The target is a phosphoinositide phospholipase C from a teleost fish.

Target sequence: MWCSATDKDETSHKQEGVQDDEDVKLMLQGSSMVKVRAPRWQKRRTLKLLEDGVTIWCQSHKTSSRAKEQQSFSVMDVECVREGCQSETLQQMVGSVPENSCMTVVFKGPRKSLDLVCQSQQEAQHWSRGIRKLQERVENMTQKEKLDQYPDLRSFEIV

Starting nanobody, numbered sequentially: QVQLVESGGGLVQPGGSLRLSCAASGFTISDYTMTWVRQAPGKGPEWIADIDTSGNTNRDDSTKGRFTISRDNAKNTLYLQMTSLKPEDTALYYCTAYNIPPEGEGWLKYYRGPGTQVTVSS

In silico complex, binder last:
């Protein structure tokens, strides 16, 4: 009743194509950035996309398992990524940070936004585009593909 | 004392060329990501090109082939060669320097100059 050129062929190849994407490759290698919460609160962090293609780890000096979970997020929890000094905190730092290398990860729900200063504008662009591409990849997957690939995806969607 | 001083701007006809210079003092430009940025009145800053500590360059697609960033480490000076200038290139051009110090050596370092005006008049 159906043919081999169905939704399965398109969706089964999208994850492999995403891994070849230049933005996603950079995210998988990881990037050193500065996390900012205030003009005088700046901490180095390593942001890295995990092998599942949806979890972004943000390295912390804390070693507890609870601290590690607080230092990660799913691309599906991201409302948007704003490039430049687009948060209240980063606006207070205009002139003290490279505006074109800044970005803000805005989350769905109550989680506080993540303000970052990247190594370069290109790095900020890679992460911003990469997150959007990964969100689109998951949104284009069928429900069965989501459950097969990401058994815990329901916990991200419920949160 | 850290200082960045841009020069080489001015009034030029469409199709003309300019070379901008950014002389740095108080730090070594090869230790920093050096960037050219422009800002027209009433608009946000627009990144043009950068050169990283390894010497790799990147530039904006909209000025592709017209603008070339370079540096002379011996003179501690950054350059922007602009050709085929258009009225929409009219802006204040300034350079920036950016470096993240090693852990425990203080906050990120970011410097920018006052800029040099480029006016392309048809």

All structures and binding outcomes here are computed predictions; none has been measured.

## Mutant 1, in CDR2

What happens to binding when the nanobody carries N58Y? It is predicted to deteriorate. Binder Asn58 rests against target Gln122. With a larger, aromatic tyrosine there, no reliable pose emerges, so the contacts cannot explain the loss. The starting design remains the baseline, the best design so far.

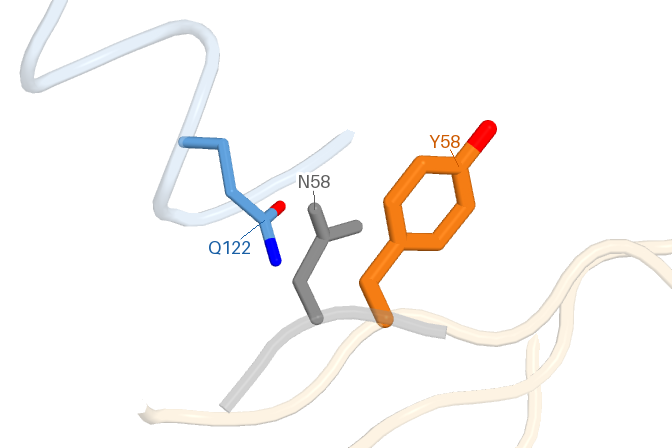
N58Y beside target Gln122, with the old side chain gray, the new one orange and the target blue. Here and below, any dashes link polar atoms that lie close in one sampled model; the description keeps to bonds found in a majority of the models.

## Mutant 2, in CDR3

Does the I100Y mutant bind more tightly than the baseline? No, predicted binding is weaker. Binder Ile100 lies against target Val34 and Arg44, both in strands, while the mutant cannot be placed with confidence. This surface may prefer a compact hydrocarbon to a bulky ring. Ile100 stays.

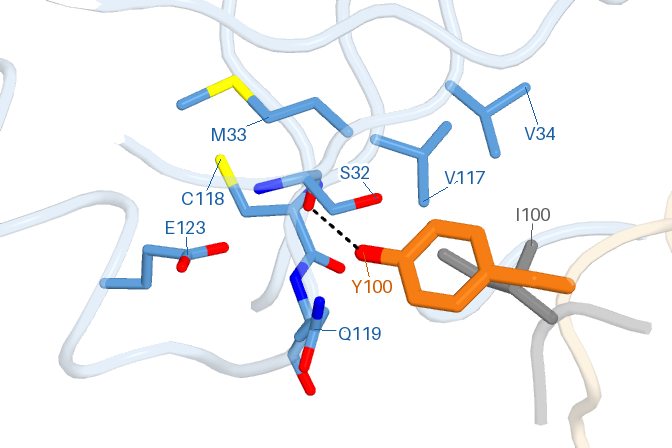
I100Y among target residues including Ser32, Met33, Val34 and Gln119.

## Mutant 3, in CDR3

Does Y98F outperform the baseline at binding? Yes, it is predicted to. Binder Tyr98 contacts target Pro98, Val117 and Gln119 and hydrogen-bonds to the Cys118 backbone. Phenylalanine keeps the packing without the bond, and binder Leu108 loses touch with target Val97. The hydroxyl may cost more to strip of water than its bond repays. Y98F joins the baseline.

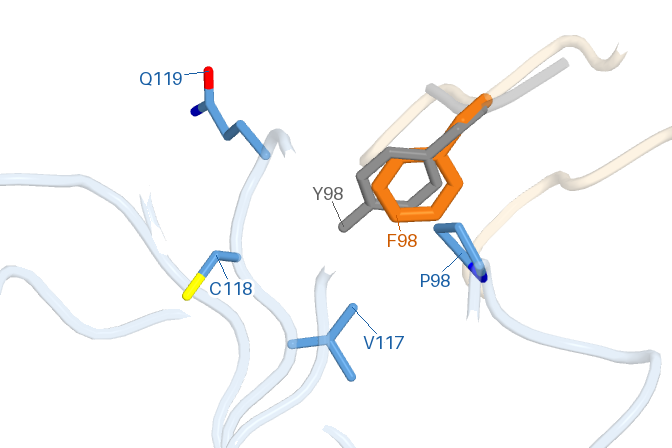
Y98F with target Pro98, Val117, Cys118 and Gln119.

## Mutant 4, in CDR3

Does binding drop with Y110F? No, predicted binding holds steady. Binder Tyr110 lies along the target loop from Gly95 to Pro98, and phenylalanine keeps all of this except Gly95. The ring seems to matter more than its hydroxyl. The baseline retains tyrosine.

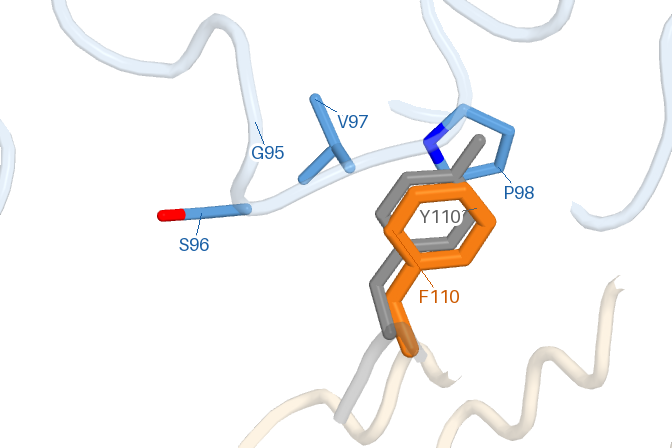
Y110F with target Gly95, Ser96, Val97 and Pro98.

## Mutant 5, in CDR3

Which binds more tightly, the L108S mutant or the baseline? The baseline, by a wide predicted margin. Binder Leu108 nestles against target Val34, Gln42 and Val117, and its backbone hydrogen-bonds to Gln42. The mutant has no dependable pose. Small, polar serine probably cannot cover the valines as leucine does.

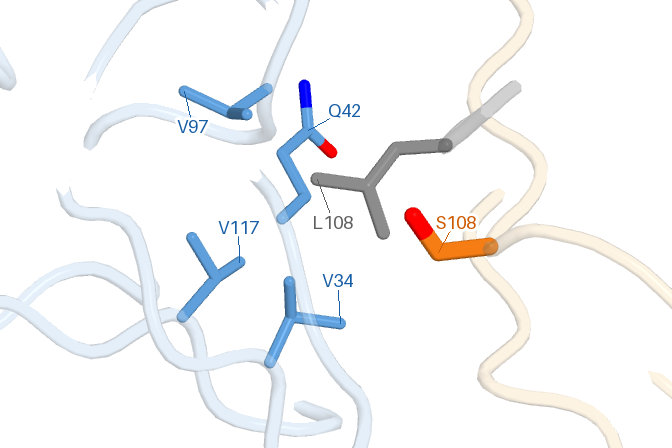
L108S with target Val34, Gln42, Val97 and Val117.

## Mutant 6, in CDR2

What does D50T do to binding? Predicted binding stays level. Binder Asp50 hydrogen-bonds to Gln122 on a target helix, whereas threonine only grazes it. That bond appears to add little, perhaps because water can replace it. The swap is not kept.

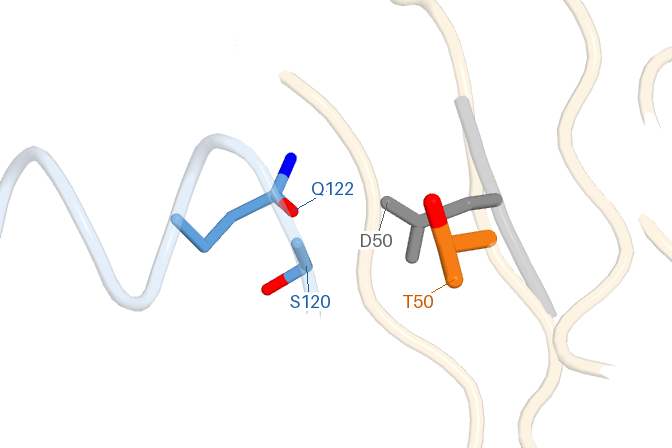
D50T with target Ser120 and Gln122.

## Mutant 7, in CDR3

Do G104E and L108I together tighten binding? Yes, in the prediction they do. Binder Gly104 has no lasting contact, but glutamate reaches target Arg44, His61 and Lys62, forms a salt bridge with Arg45, and hydrogen-bonds to the His61 and Lys62 backbone. Binder Ile108 keeps leucine's packing and adds target Val97, though its backbone bond to Gln42 is absent. Binder Glu103 leaves target Arg44. Charge pairing, a better hydrophobic fit or both could explain the gain, and both swaps enter the baseline.

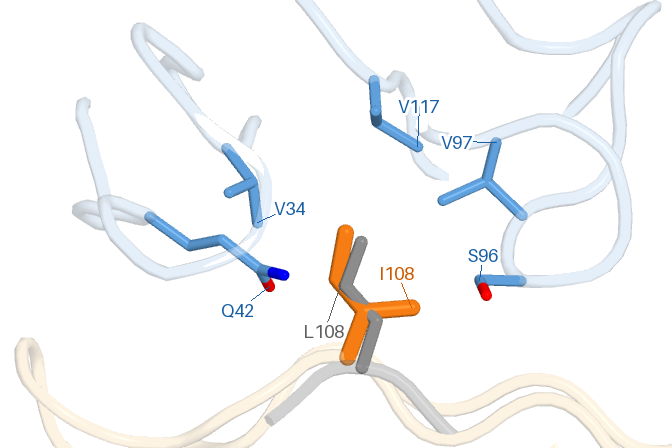
L108I with target Val34, Gln42, Val97 and Val117.

## Mutant 8, in CDR3

Does a mutant with P102Y, E104Q and W107N outperform the baseline? No, it is predicted to bind far less well. In the baseline, binder Pro102 brushes target Arg44, Glu104 pairs with target Arg45, and Trp107 leans on target Arg40 and Gln42. The mutant's placement is uncertain. Losing a rigid proline, a charge or a broad ring could each hurt, and no swap is kept.

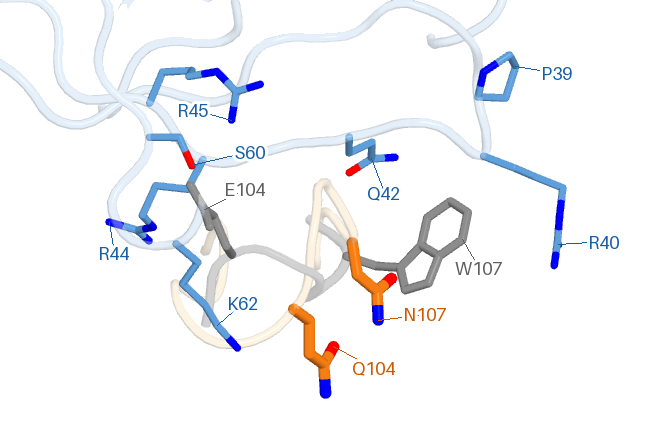
E104Q and W107N laid onto the earlier design's pose, with target Arg40, Gln42, Arg45 and Lys62.

## Mutant 9, in CDR3

Does binding drop with I100E and G106Q? Yes, predicted binding falls steeply. Binder Ile100 now touches target Val34, Arg44 and Gln119, while Gly106 has no steady partner. No trustworthy pose results from the swaps. A charge beside the valine may be costly, or the binder loop may need glycine's flexibility. The baseline stands.

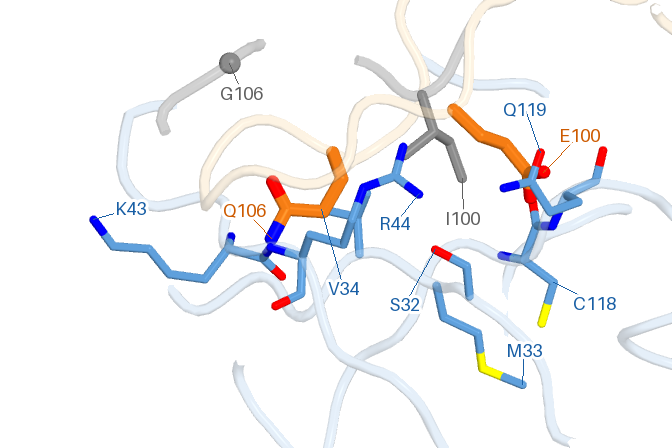
I100E and G106Q laid onto the earlier design's pose, with target Val34, Lys43, Arg44 and Gln119.

## Mutant 10, across the CDRs

Which binds more tightly, the baseline or a mutant with T33Y, D50R and F98V? The prediction strongly favors the baseline. Binder Thr33 and Asp50 only skim target Gln119 and Gln122, respectively, while Phe98 sits against target Pro98, Val117 and Gln119. The mutant cannot be positioned reliably. Valine may be too small to replace the ring, but added bulk and a reversed charge are also suspects.

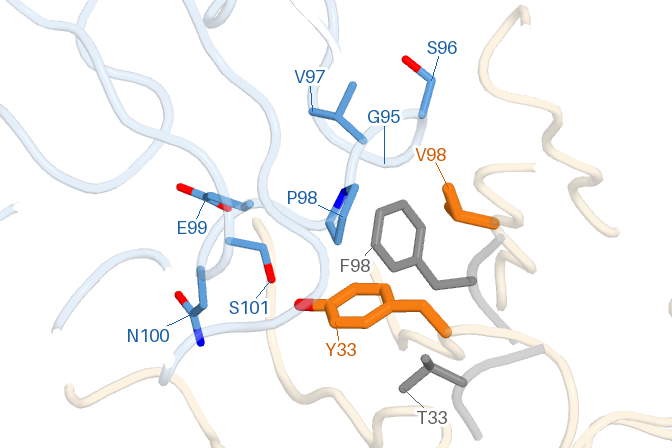
F98V and T33Y with the target stretch from Gly95 to Ser101.

## Mutant 11, in CDR2 and CDR3

What happens to binding with N58Y and E104D? It is expected to improve. Binder Tyr58 contacts target Gln122, as asparagine does. The shorter Asp104 keeps none of glutamate's steady contacts, including the salt bridge, while binder Glu103 returns to target Arg44. These contacts do not explain the gain. Since N58Y alone fares worse on the starting design, its effect may depend on context. Both swaps carry forward.

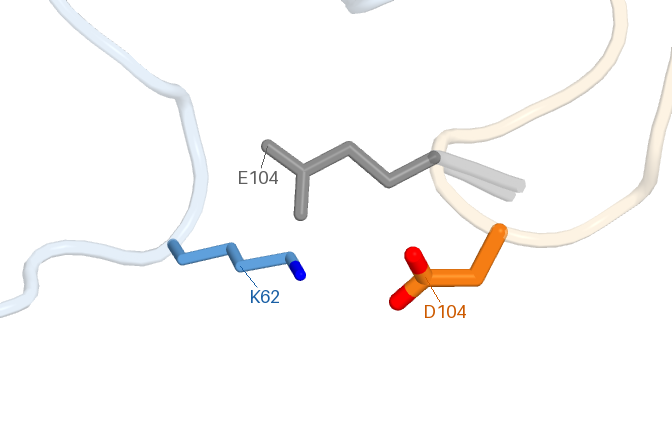
E104D with target Lys62, the old binder laid onto the new pose.

## Mutant 12, in CDR2 and CDR3

Does a mutant with T53A, P102L and E103S bind more tightly? Yes, modelled binding is tighter. Binder position 53 has no steady contact either way. Leu102 makes a backbone hydrogen bond to target Arg44, which proline only brushes, while Ser103 touches that arginine more lightly than glutamate does. Binder Phe98 gains target Cys118, and Ile100 trades target Arg44 for Ser32 and Met33. Replacing proline frees a backbone NH and may let the loop resettle, but no swap is isolated. All three join the baseline.

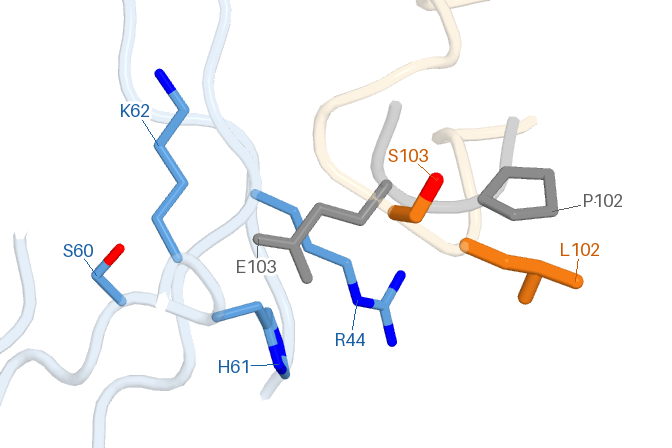
E103S and P102L with target Arg44, Ser60, His61 and Lys62.

## Mutant 13, in CDR3

Does pairing I108L with Y110F outperform the baseline? No, it is predicted to underperform. Binder Ile108 contacts target Val34, Val97 and Val117; leucine trades Val97 for packing against Gln42. Phe110 keeps tyrosine's contacts. Binder Phe98 loses target Cys118, although Thr33 gains a hydrogen bond to the target's Gln119 backbone. Y110F alone is neutral on an earlier baseline, which hints that side-chain shape at 108 matters. Neither swap stays.

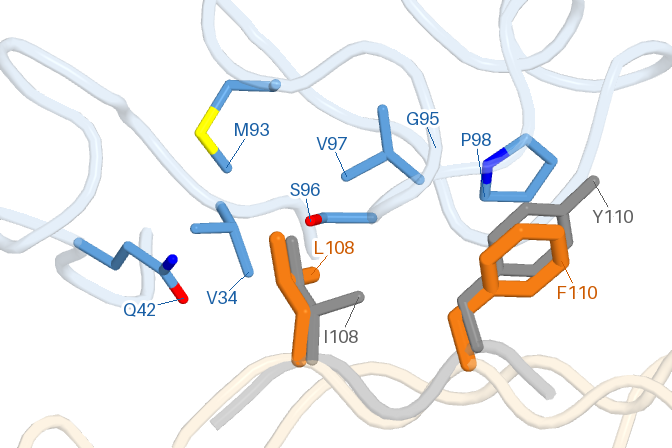
I108L and Y110F with target Val34, Gln42 and Gly95 to Pro98.

## Mutant 14, in CDR3

Does binding drop with P101G, S103E and W107E? Yes, the predicted drop is large. Binder Gly101 keeps proline's backbone bond to target Arg44 but loses Val34. Glu107 gives up tryptophan's packing against target Arg40 and Gln42 and, like either residue at 103, merely grazes Arg44. Backbone bonds to that arginine appear at binder positions 100 and 106 and vanish at 102. Extra negative charge seems a poor substitute for lost packing, even near arginines. The baseline is unchanged.

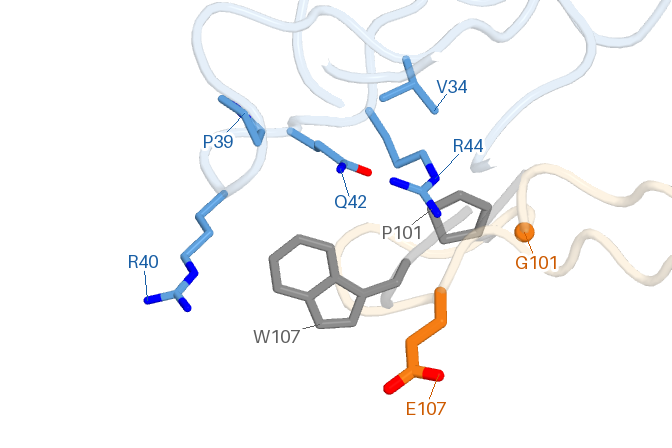
P101G and W107E with target Val34, Arg40, Gln42 and Arg44.

## Mutant 15, in CDR3

Which binds more tightly, a mutant with L102A, S103E and I108L or the baseline? The baseline is predicted to, by far. Binder Ala102 lacks leucine's backbone bond to target Arg44, and Glu103 makes only glancing contacts. Leu108 loses target Val97 and the backbone bond to Gln42. Despite gains elsewhere, binder Phe98, Ile100 and Pro101 lose target Cys118, Ser32 and Val34, respectively, suggesting that the whole loop sits less well.

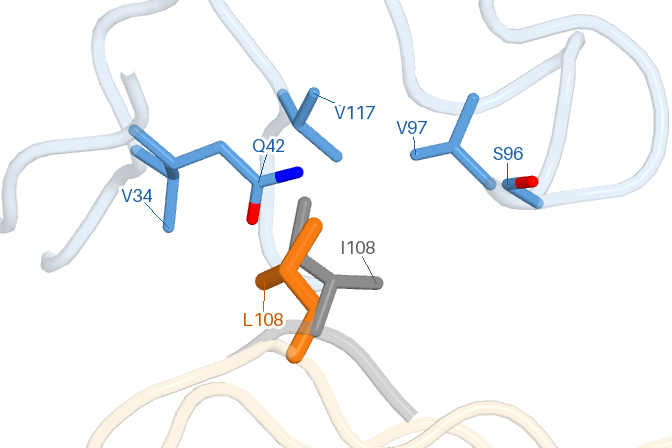
I108L with target Val34, Gln42, Val97 and Val117.

## Mutant 16, in CDR2 and CDR3

What happens when the binder carries D50S and F98L? Predicted binding deteriorates sharply. Binder Ser50 loses aspartate's hydrogen bond to target Gln122, which Tyr58 also leaves. Binder Leu98 retains target Pro98 but not Val117, Cys118 or Gln119. Given the earlier tolerance of D50T, the missing ring is the likelier cause, though it is not tested alone. Both swaps are set aside.

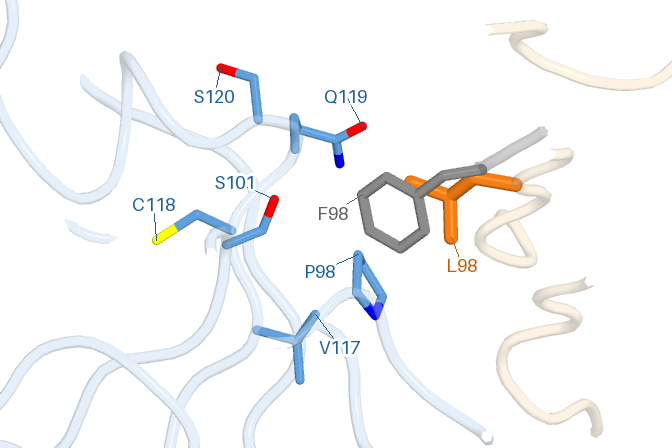
F98L with target Pro98, Val117, Cys118 and Gln119.

## Mutant 17, in CDR3

Do F98L, I100Y and L102F tighten binding? No, computed binding is much weaker. Binder Leu98 again reaches only target Pro98, and Phe102 loses the backbone bond to target Arg44. Tyr100 leaves target Ser32 but adds Val117 and Cys118, with hydrogen bonds to the Val34 and Val117 backbones. Binder Trp47, Tyr58 and Tyr110 lose target Gln121, Gln122 and Gly95, respectively. The local gains apparently cannot offset the wider losses, and the baseline stands.

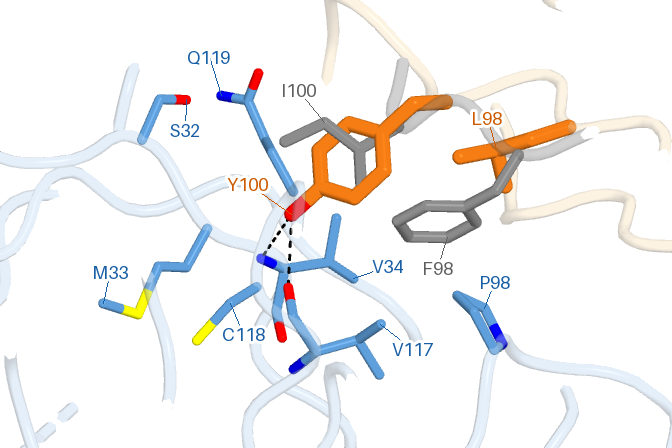
I100Y and F98L with target Met33, Val34, Pro98 and Val117 to Gln119.

## The resulting design

The best design of the series carries T53A, N58Y, Y98F, P102L, E103S, G104D and L108I. Its interface is confidently modelled, and it is predicted to bind far better than the start.

Final sequence: QVQLVESGGGLVQPGGSLRLSCAASGFTISDYTMTWVRQAPGKGPEWIADIDASGNTYRDDSTKGRFTISRDNAKNTLYLQMTSLKPEDTALYYCTAFNIPLSDEGWIKYYRGPGTQVTVSS

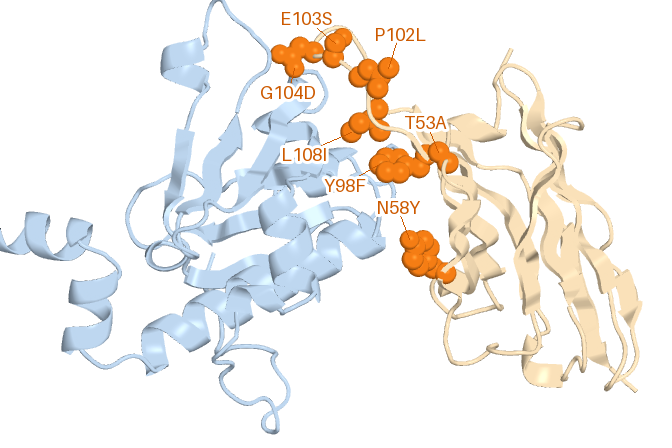
The final complex, with the target pale blue, the binder pale orange and side chains that differ from the start as orange spheres.

## What this target wants

The predictions favor an interface carried by hydrophobic side chains in CDR3. At binder position 98, they prefer phenylalanine against target Pro98 and Val117 to Gln119. Isoleucine suits position 100, along target Ser32 to Val34, and probably position 108, among target Val34, Val97 and Val117. Binder Trp107 covers target Arg40 and Gln42, while position 110 appears to accept tyrosine or phenylalanine along target Gly95 to Pro98.

Backbone hydrogen bonds tie binder Pro101 and Leu102 to target Arg44, and Ile108 to target Gln42. Binder Asp104 meets target Lys43 and the Arg44 backbone in the final model, while Trp47, Asp50 and Tyr58 touch the target helix at Gln121 and Gln122.

The predictions disfavor serine at 108 and tyrosine at 100. On the evidence of combined swaps only, they also disfavor a charge at 100 and removing the rings at 98 and 107. They give little reason to sacrifice packing for a side-chain hydrogen bond or salt bridge, since improved mutants give up each of these.